# Substitutions in a nanobody against an archaeal HPF/RaiA family protein

The binder covers a mainly helical surface near the amino terminus of its target, an HPF/RaiA family ribosome-associated protein from a Candidatus Woesearchaeota archaeon. It is a nanobody of 116 residues, with binding loops called CDR1, CDR2 and CDR3. All structures and binding effects described here come from computation, and none has been measured.

Target sequence: MDTIQYVGTDKLSADELTVAKAVCSSYYGKLEREVKKITQLIVHIKPQSKGGNRKRYQVIARLHTPRKIFESDVLEWDLSKAVHTALEDIKKEIQHRCHTDGNKC

Starting binder: EVQLQASGGGLVQAGGSLRLSCAASRSISGALAMGWYRQAPGKQRELVASIYLNGETDYPDSVKGRFAISRDNAENTVYLQMNSLKPEDTAVYYCNTMYSPTRSFWGQGTQVTVSS

Computed backbone of the complex, before any changes:
């Protein structure tokens, strides 16, 4: 079982947490393919109440590897989009920074 | 277009056990999450168990240690084992599969009634 650390989830509903974990669990394999080893993935979800019943989500993702740490910071009205984009930004950063002869970060 | 058929409900005395089943009309191996929810009369529907693609599970404190969700990809079926049942567990139980954040499907529900 892969372990992803979630921070700030006490402010999420059960449904919101389910969505966030579903997206993260499905994306984790894509990140594993980009690096030699993941030591930790930390996903911090910061909901921000805006007038009425509308919420906005800041998602900060941090991927730790033995050699480098990758971080993203995303602000979106849709939780699933915020989480997906945060992880996609990390993947793009890895691909851009870690393309040397025969080596991954 | 994904049909979910929940079964296994019924009447049981407090302290008893039931096993709910949710059979899907297509493969569940790619589902991002699957879950069981319940709704008692006059109350909002609540999550009671979820299982994710990576095998991680979640339970609210009200059922933790008593309920266990599992999946059988070969049978396209999700289960909820309910032990040490209490009258407050009485509700209609629904299963859900999430193939993407915008594509999820619900079963029709199965009644669980726990008598004191």

Residues are numbered sequentially along each chain, not by an antibody scheme. Every substitution is in the binder, and each mutant is compared with its parent, the best design up to that point.

## Tyrosine 52 to glutamate, leucine 53 to phenylalanine

What follows from placing an acid and an aromatic ring side by side in CDR2?

Prediction: The pair is very damaging. In the parent, Tyr52 lies against the target's Thr18, Lys21 and Ala22, and Leu53 against its Ser26. The mutant has no reliable pose. Glutamate may cover the helix poorly, or phenylalanine may crowd it.

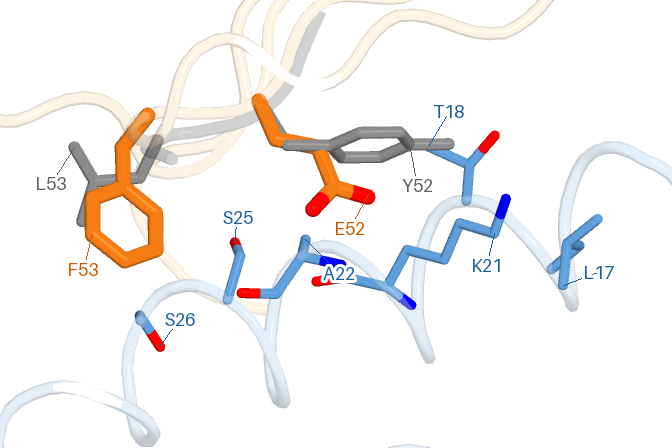
Glu52 and Phe53, laid onto the parent's pose near the target's Thr18, Lys21, Ala22 and Ser26, with old side chains gray, new ones orange and target residues blue. In every panel, a dashed line is a polar contact in that particular model; a bond that most other predictions lack is treated as absent in the text.

## Alanine 33 to arginine, methionine 98 to asparagine

How do polar side chains fare at these CDR1 and CDR3 positions?

Prediction: The mutant underperforms severely in silico. Both original residues graze the target's Thr18 and Ala22, and Met98 also brushes its Val19. No dependable complex emerges, perhaps because this largely nonpolar patch offers the new groups few partners.

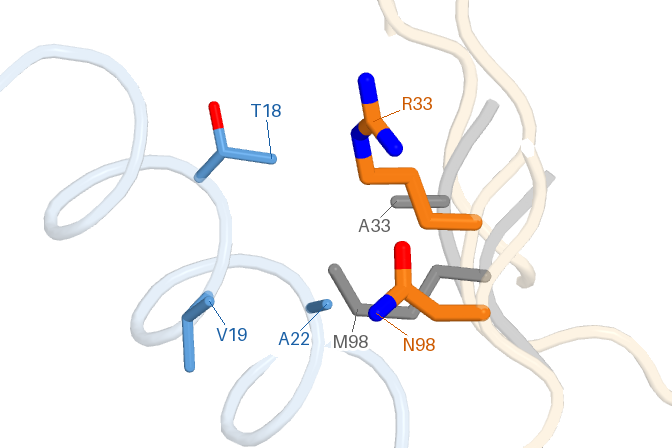
Arg33 and Asn98 with the target's Thr18, Val19 and Ala22.

## Alanine 33 to tyrosine, tyrosine 52 to tryptophan

What does added aromatic bulk do in CDR1 and CDR2?

Prediction: It is highly harmful. Both parent residues face the target's Thr18 and Ala22, so two larger rings might compete for the same space. The mutant's placement is too uncertain to tell.

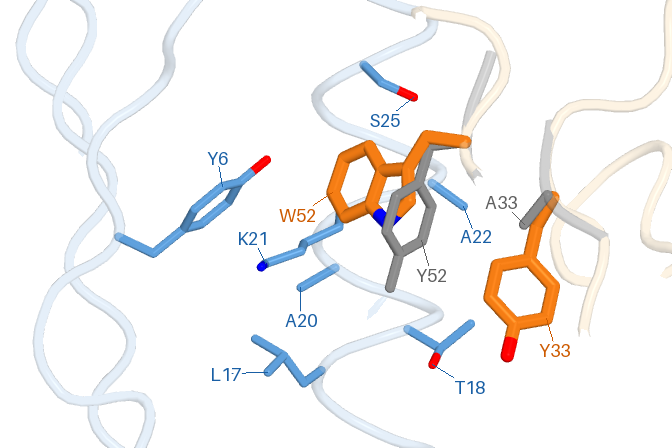
Tyr33 and Trp52, laid onto the parent's pose near the target's Thr18, Lys21 and Ala22.

## Alanine 33 to threonine

What happens when this CDR1 residue changes alone?

Prediction: The substitution is severely damaging. Ala33 only skims the target's Thr18 and Ala22, yet threonine leaves the binder without a credible pose. A light contact may mark a tight space with no room for a branched side chain.

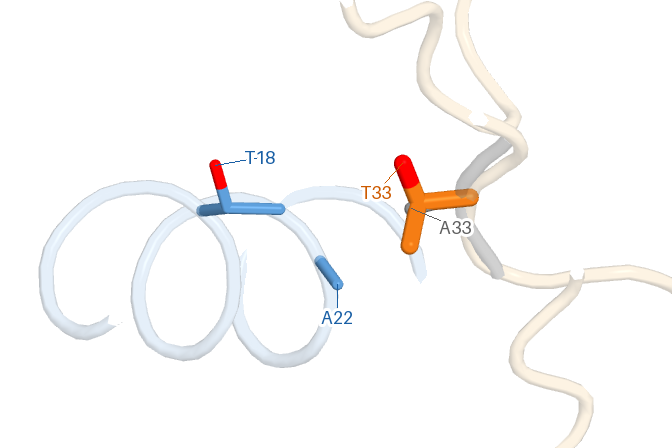
Thr33 with the target's Thr18 and Ala22.

## Tyrosine 52 to arginine, glycine 55 to tryptophan

How does CDR2 respond to a positive charge and a large ring?

Prediction: This mutant falls far below the parent in silico, and its pose is unresolved. Arginine replaces the ring lying on the target's Lys21 and could repel that residue. Gly55, which just reaches the target's Met1, may provide a backbone turn that tryptophan cannot.

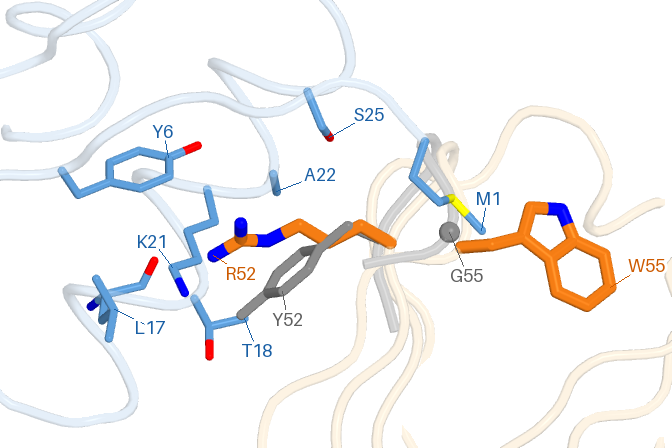
Arg52 and Trp55, laid onto the parent's pose near the target's Met1, Thr18, Lys21 and Ala22.

## Tyrosine 52 to methionine, asparagine 54 to threonine

What comes of pairing a flexible side chain with a branched one in CDR2?

Prediction: The combination does great harm. The parent rests Tyr52 across the helix and Asn54 on the target's Ser25, while the mutant cannot be placed with confidence. A flat ring may matter at 52, although that position never changes alone.

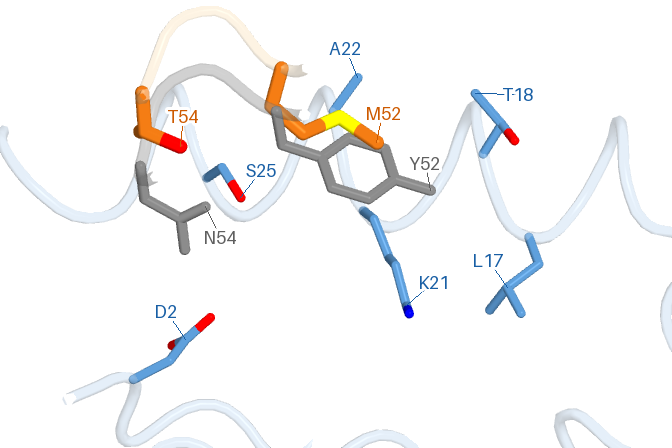
Met52 and Thr54 with the target's Thr18, Lys21, Ala22 and Ser25.

## Methionine 34 to alanine, leucine 53 to isoleucine

What is the effect of trimming a CDR1 residue and reshaping one in CDR2?

Prediction: The pair is advantageous, and the mutant becomes the parent. Leu53 packs on the target's Ser26, whereas Ile53 meets both Ser25 and Ser26. Branching nearer the backbone may suit these small residues. Position 34 has no lasting target contact either way, but could contribute through loop shape.

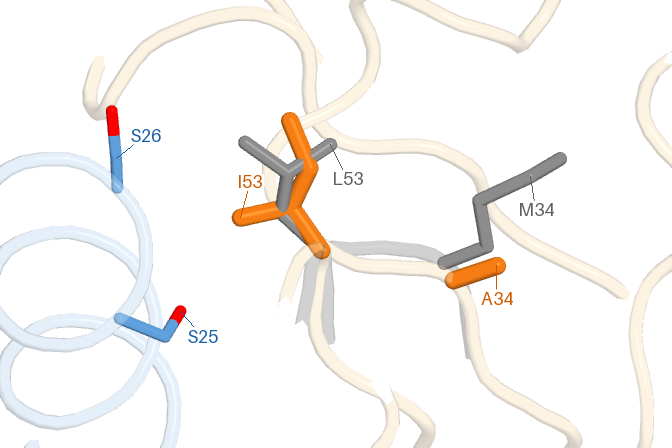
The Ile53 and Ala34 substitutions, shown with the target's Ser25 and Ser26.

## Leucine 32 to glutamate

How does an acid fare at this CDR1 position?

Prediction: It is harmful, so leucine stays. Glu32 keeps leucine's contact with the target's Ala22 and adds packing and a hydrogen bond to its Ser26. The binder's Met98 also settles onto the target's Val19. The cost of shielding a charge from water may outweigh these gains.

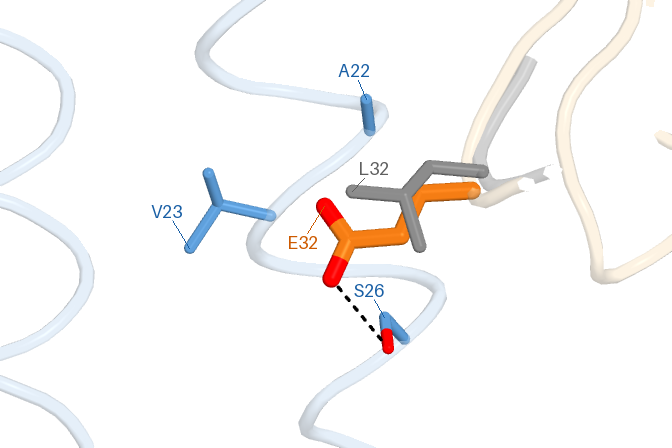
Glu32 with the target's Ala22, Val23 and Ser26.

## Serine 50 to tyrosine

What does a ring do at the base of CDR2?

Prediction: It is tolerated, with essentially no change, and the parent is kept. Tyr50 presses on the target's Thr18, which serine only grazes, and the binder's Met98 gains packing on the target's Val19 and Ala22. Meanwhile the binder's Asp58 stops packing on the target's Lys21, so gains and losses may cancel.

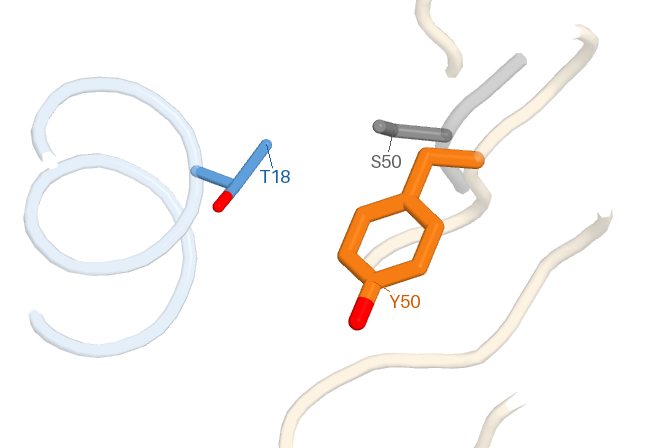
Tyr50 with the target's Thr18.

## Methionine 98 to valine

What if this CDR3 side chain stays nonpolar but becomes shorter?

Prediction: The mutant underperforms badly in silico. Met98 lightly touches the target's Thr18, Val19 and Ala22, and with valine no trustworthy pose remains. Methionine's reach or flexibility seems to matter more than its faint contacts suggest.

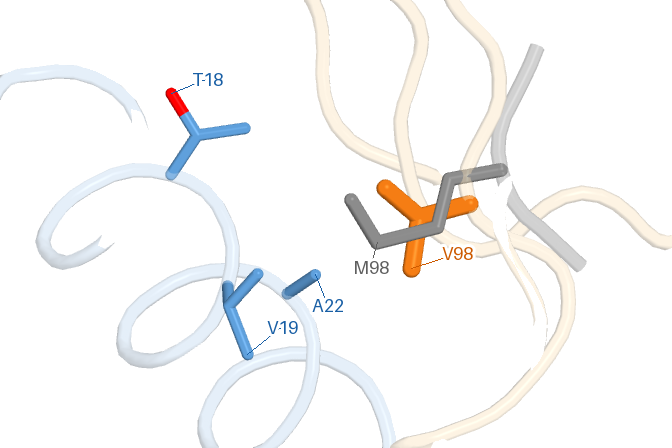
Val98 with the target's Thr18, Val19 and Ala22.

## Serine 50 to threonine, proline 101 to leucine

How do these larger residues in CDR2 and CDR3 fare together?

Prediction: They are damaging. Thr50 skims the target's Thr18 as serine does. Pro101 rests on the target's Ser80, but Leu101 meets its Asp15, Glu16 and Val19, and the binder shifts. Its Met98 gains the target's Asp15, while its Leu32 and Ile53 lose their packing on the target's Ala22, Ser25 and Ser26, apparently a poor trade.

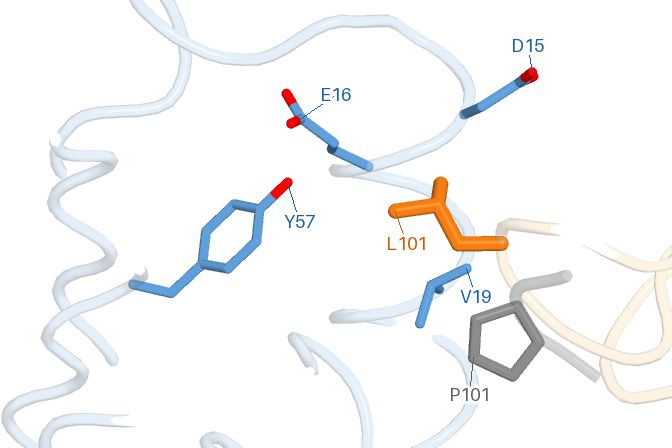
Leu101 with the target's Asp15, Glu16 and Val19, the parent being laid onto the mutant's pose.

## Leucine 32 to asparagine, glutamate 56 to glutamine

What follows from introducing amides into CDR1 and CDR2?

Prediction: The pair is very harmful. Asn32 still meets the target's Ala22, though with a more polar surface. Gln56 gives up glutamate's salt bridge to the target's Lys21 and merely brushes its Ile4 and Tyr6. Either could explain the decline, which comes despite the framework's Leu47 gaining contact with the target's Ala14.

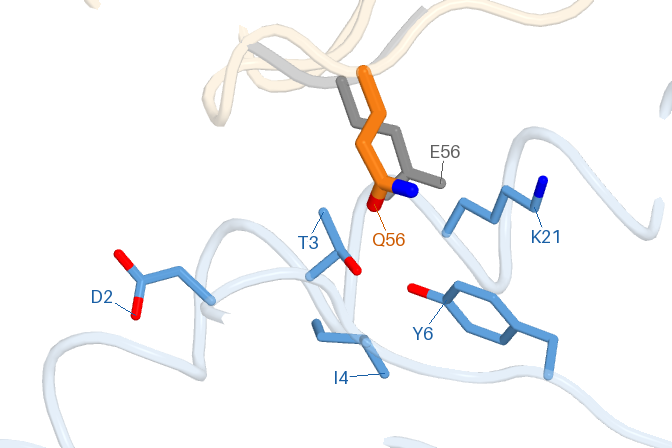
Gln56 with the target's Ile4, Tyr6 and Lys21.

## Asparagine 54 to leucine, glutamate 56 to aspartate

What happens with a nonpolar residue and a shorter acid in CDR2?

Prediction: The mutant outperforms the parent in silico and replaces it. Asn54 packs only on the target's Ser25, while Leu54 also reaches its Ile4 and Tyr28, natural partners for a hydrophobic side chain. The binder's Ile53 and Leu54 both gain backbone hydrogen bonds to that serine. Asp56 just grazes it and lacks the salt bridge to the target's Lys21, so that bridge appears dispensable here.

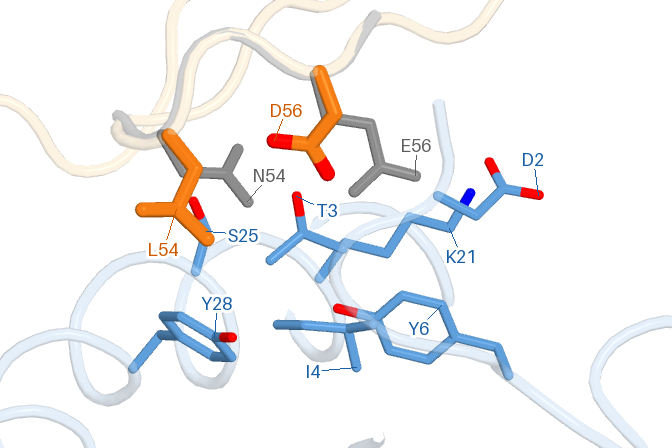
Leu54 and Asp56 with the target's Ile4, Lys21, Ser25 and Tyr28.

## Leucine 32 to phenylalanine, aspartate 58 to proline

How does the binder take a ring in CDR1 and a proline in CDR2?

Prediction: The result is severely damaging, with no convincing pose. In the parent, Leu32 sits on the target's Ala22, and Asp58 packs against its Lys21 and forms a salt bridge with it. Proline removes that charge and constrains the backbone, while phenylalanine may be too wide.

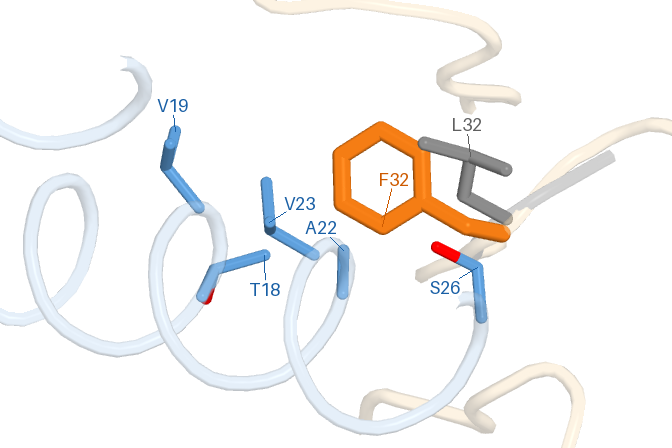
Phe32, laid onto the parent's pose near the target's Ala22, Val23 and Ser26.

## Alanine 33 to glycine, aspartate 56 to threonine

What does removing a methyl group in CDR1 and a charge in CDR2 do?

Prediction: The mutant underperforms by a wide margin in silico and lacks a reliable pose. Ala33 and Asp56 only brush the target's Ala22 and Ser25, respectively, so the contacts explain little. Glycine may loosen the loop, or the acid may matter.

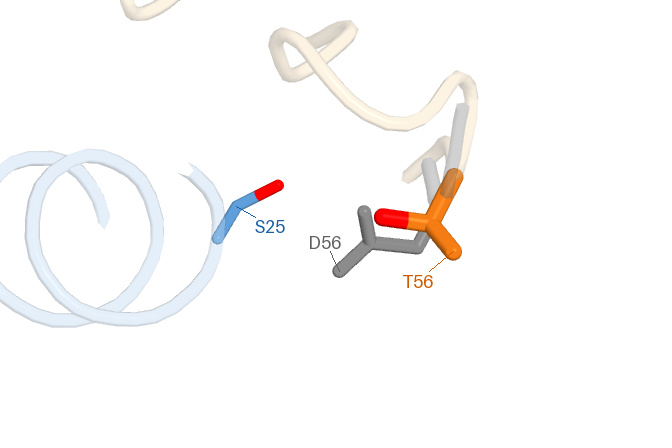
Thr56 with the target's Ser25.

## Leucine 32 to phenylalanine, aspartate 58 to serine

How does the CDR1 ring fare alongside a small polar residue in CDR2?

Prediction: This pairing is highly harmful too, and its pose is uncertain. Serine avoids proline's constraint but still cannot form a salt bridge with the target's Lys21. Since both mutants also put phenylalanine at the site facing the target's Ala22, neither isolates the role of the binder's Asp58.

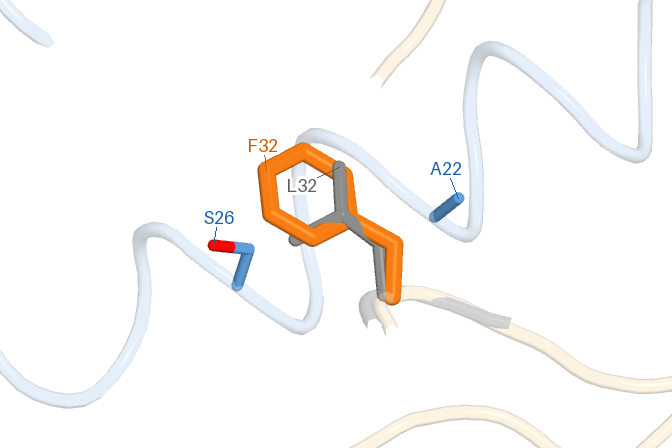
Phe32 with the target's Ala22 and Ser26.

## Leucine 32 to asparagine, leucine 54 to phenylalanine

What results from exchanging leucines in CDR1 and CDR2 for an amide and a ring?

Prediction: The damage is large, and no dependable pose is found. Asparagine may be a poor partner for the target's Ala22. Phenylalanine may not fit where Leu54 nestles among the target's Ile4, Ser25 and Tyr28.

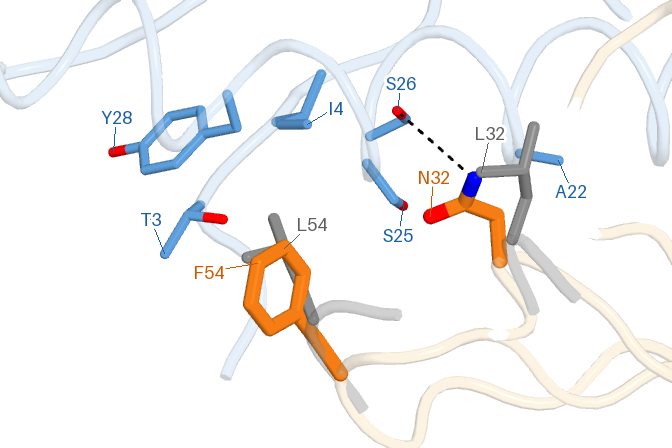
Phe54 and Asn32 with the target's Ile4, Ala22, Ser25 and Tyr28.

## Isoleucine 53 to valine, aspartate 56 to isoleucine

How do these two branched, nonpolar substitutions affect CDR2?

Prediction: They are very damaging. Val53 still packs on the target's Ser25 and Ser26, and Ile56 skims its Ile4 and Ser25. However, positions 53 and 54 both lose their backbone hydrogen bonds to that Ser25, and the binder's Asp58 stops packing on the target's Lys21. The loop may no longer sit as snugly.

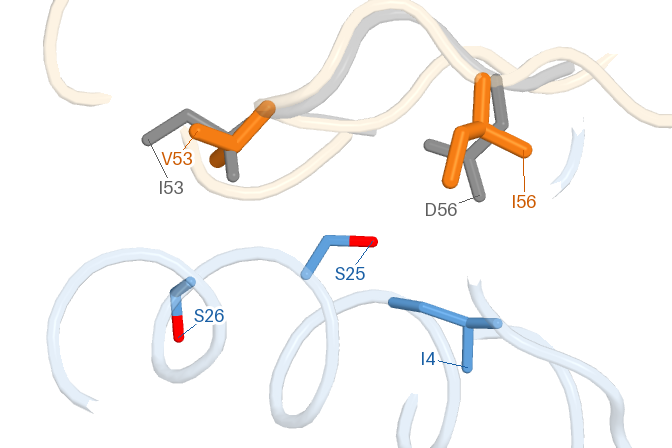
Val53 and Ile56 with the target's Ile4, Ser25 and Ser26.

## Leucine 32 to methionine

What does an unbranched, nonpolar side chain do at this CDR1 position?

Prediction: It is helpful, and the substitution is kept. Leu32 packs on the target's Ala22, while Met32 extends to its Val23 and Ser26 as well. Methionine plausibly follows the helix surface without glutamate's charge, asparagine's polarity or phenylalanine's width.

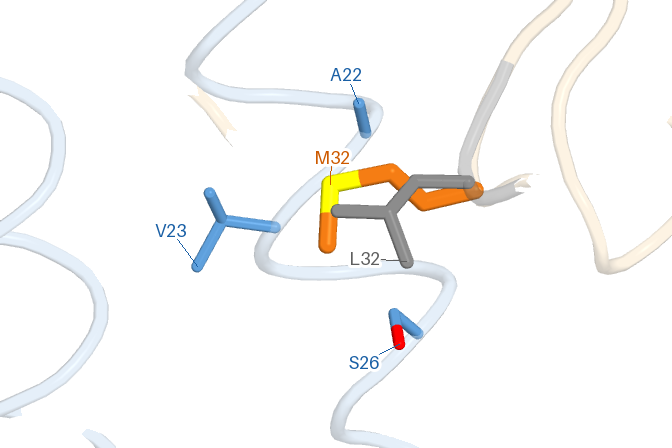
Met32 with the target's Ala22, Val23 and Ser26.

## The resulting design

The best design carries leucine 32 to methionine, methionine 34 to alanine, leucine 53 to isoleucine, asparagine 54 to leucine and glutamate 56 to aspartate. It far outperforms the starting binder in silico, and its interface is modelled with confidence.

Final binder: EVQLQASGGGLVQAGGSLRLSCAASRSISGAMAAGWYRQAPGKQRELVASIYILGDTDYPDSVKGRFAISRDNAENTVYLQMNSLKPEDTAVYYCNTMYSPTRSFWGQGTQVTVSS

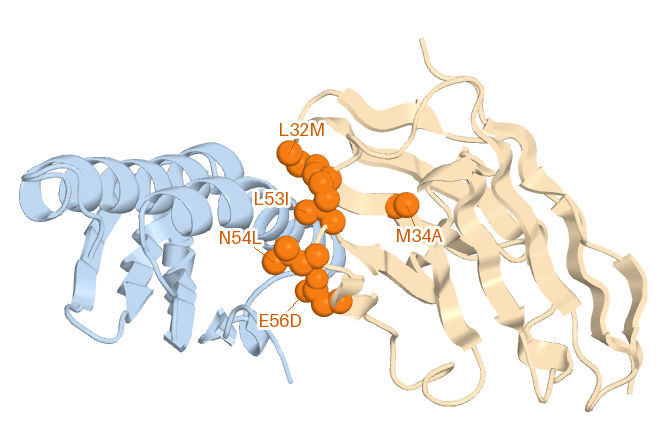
The whole final complex, with the target pale blue, the binder pale orange and side chains that differ from the start as orange spheres.

## What this target wants from a binder

The predictions favor close, mostly nonpolar packing along the target helix from Thr18 to Tyr28. On the binder, they favor flexible methionine at 32 over the target's Ala22, Val23 and Ser26, and tyrosine at 52 across its Thr18, Lys21 and Ala22. Aliphatic Ile53 covers the target's Ser25 and Ser26, and Leu54 reaches its Thr3, Ile4 and Tyr28, with both making backbone hydrogen bonds to Ser25. The binder's Asp58 supplies an acid for the target's Lys21, and its Pro101 rests on the target's Ser80. Of these six binder positions, only 32 is tested alone.

The predictions also favor keeping the binder's Ala33 and Met98, despite their light contacts. They weigh against threonine at 33, valine at 98 and glutamate at 32. Paired substitutions suggest, less firmly, avoiding aromatic rings at 32, 53 and 54, replacement of Tyr52 or Pro101, and loss of the acids at 56 and 58. Extra contacts appear to help only when their chemistry suits the surface and the binder keeps its seat on the helix.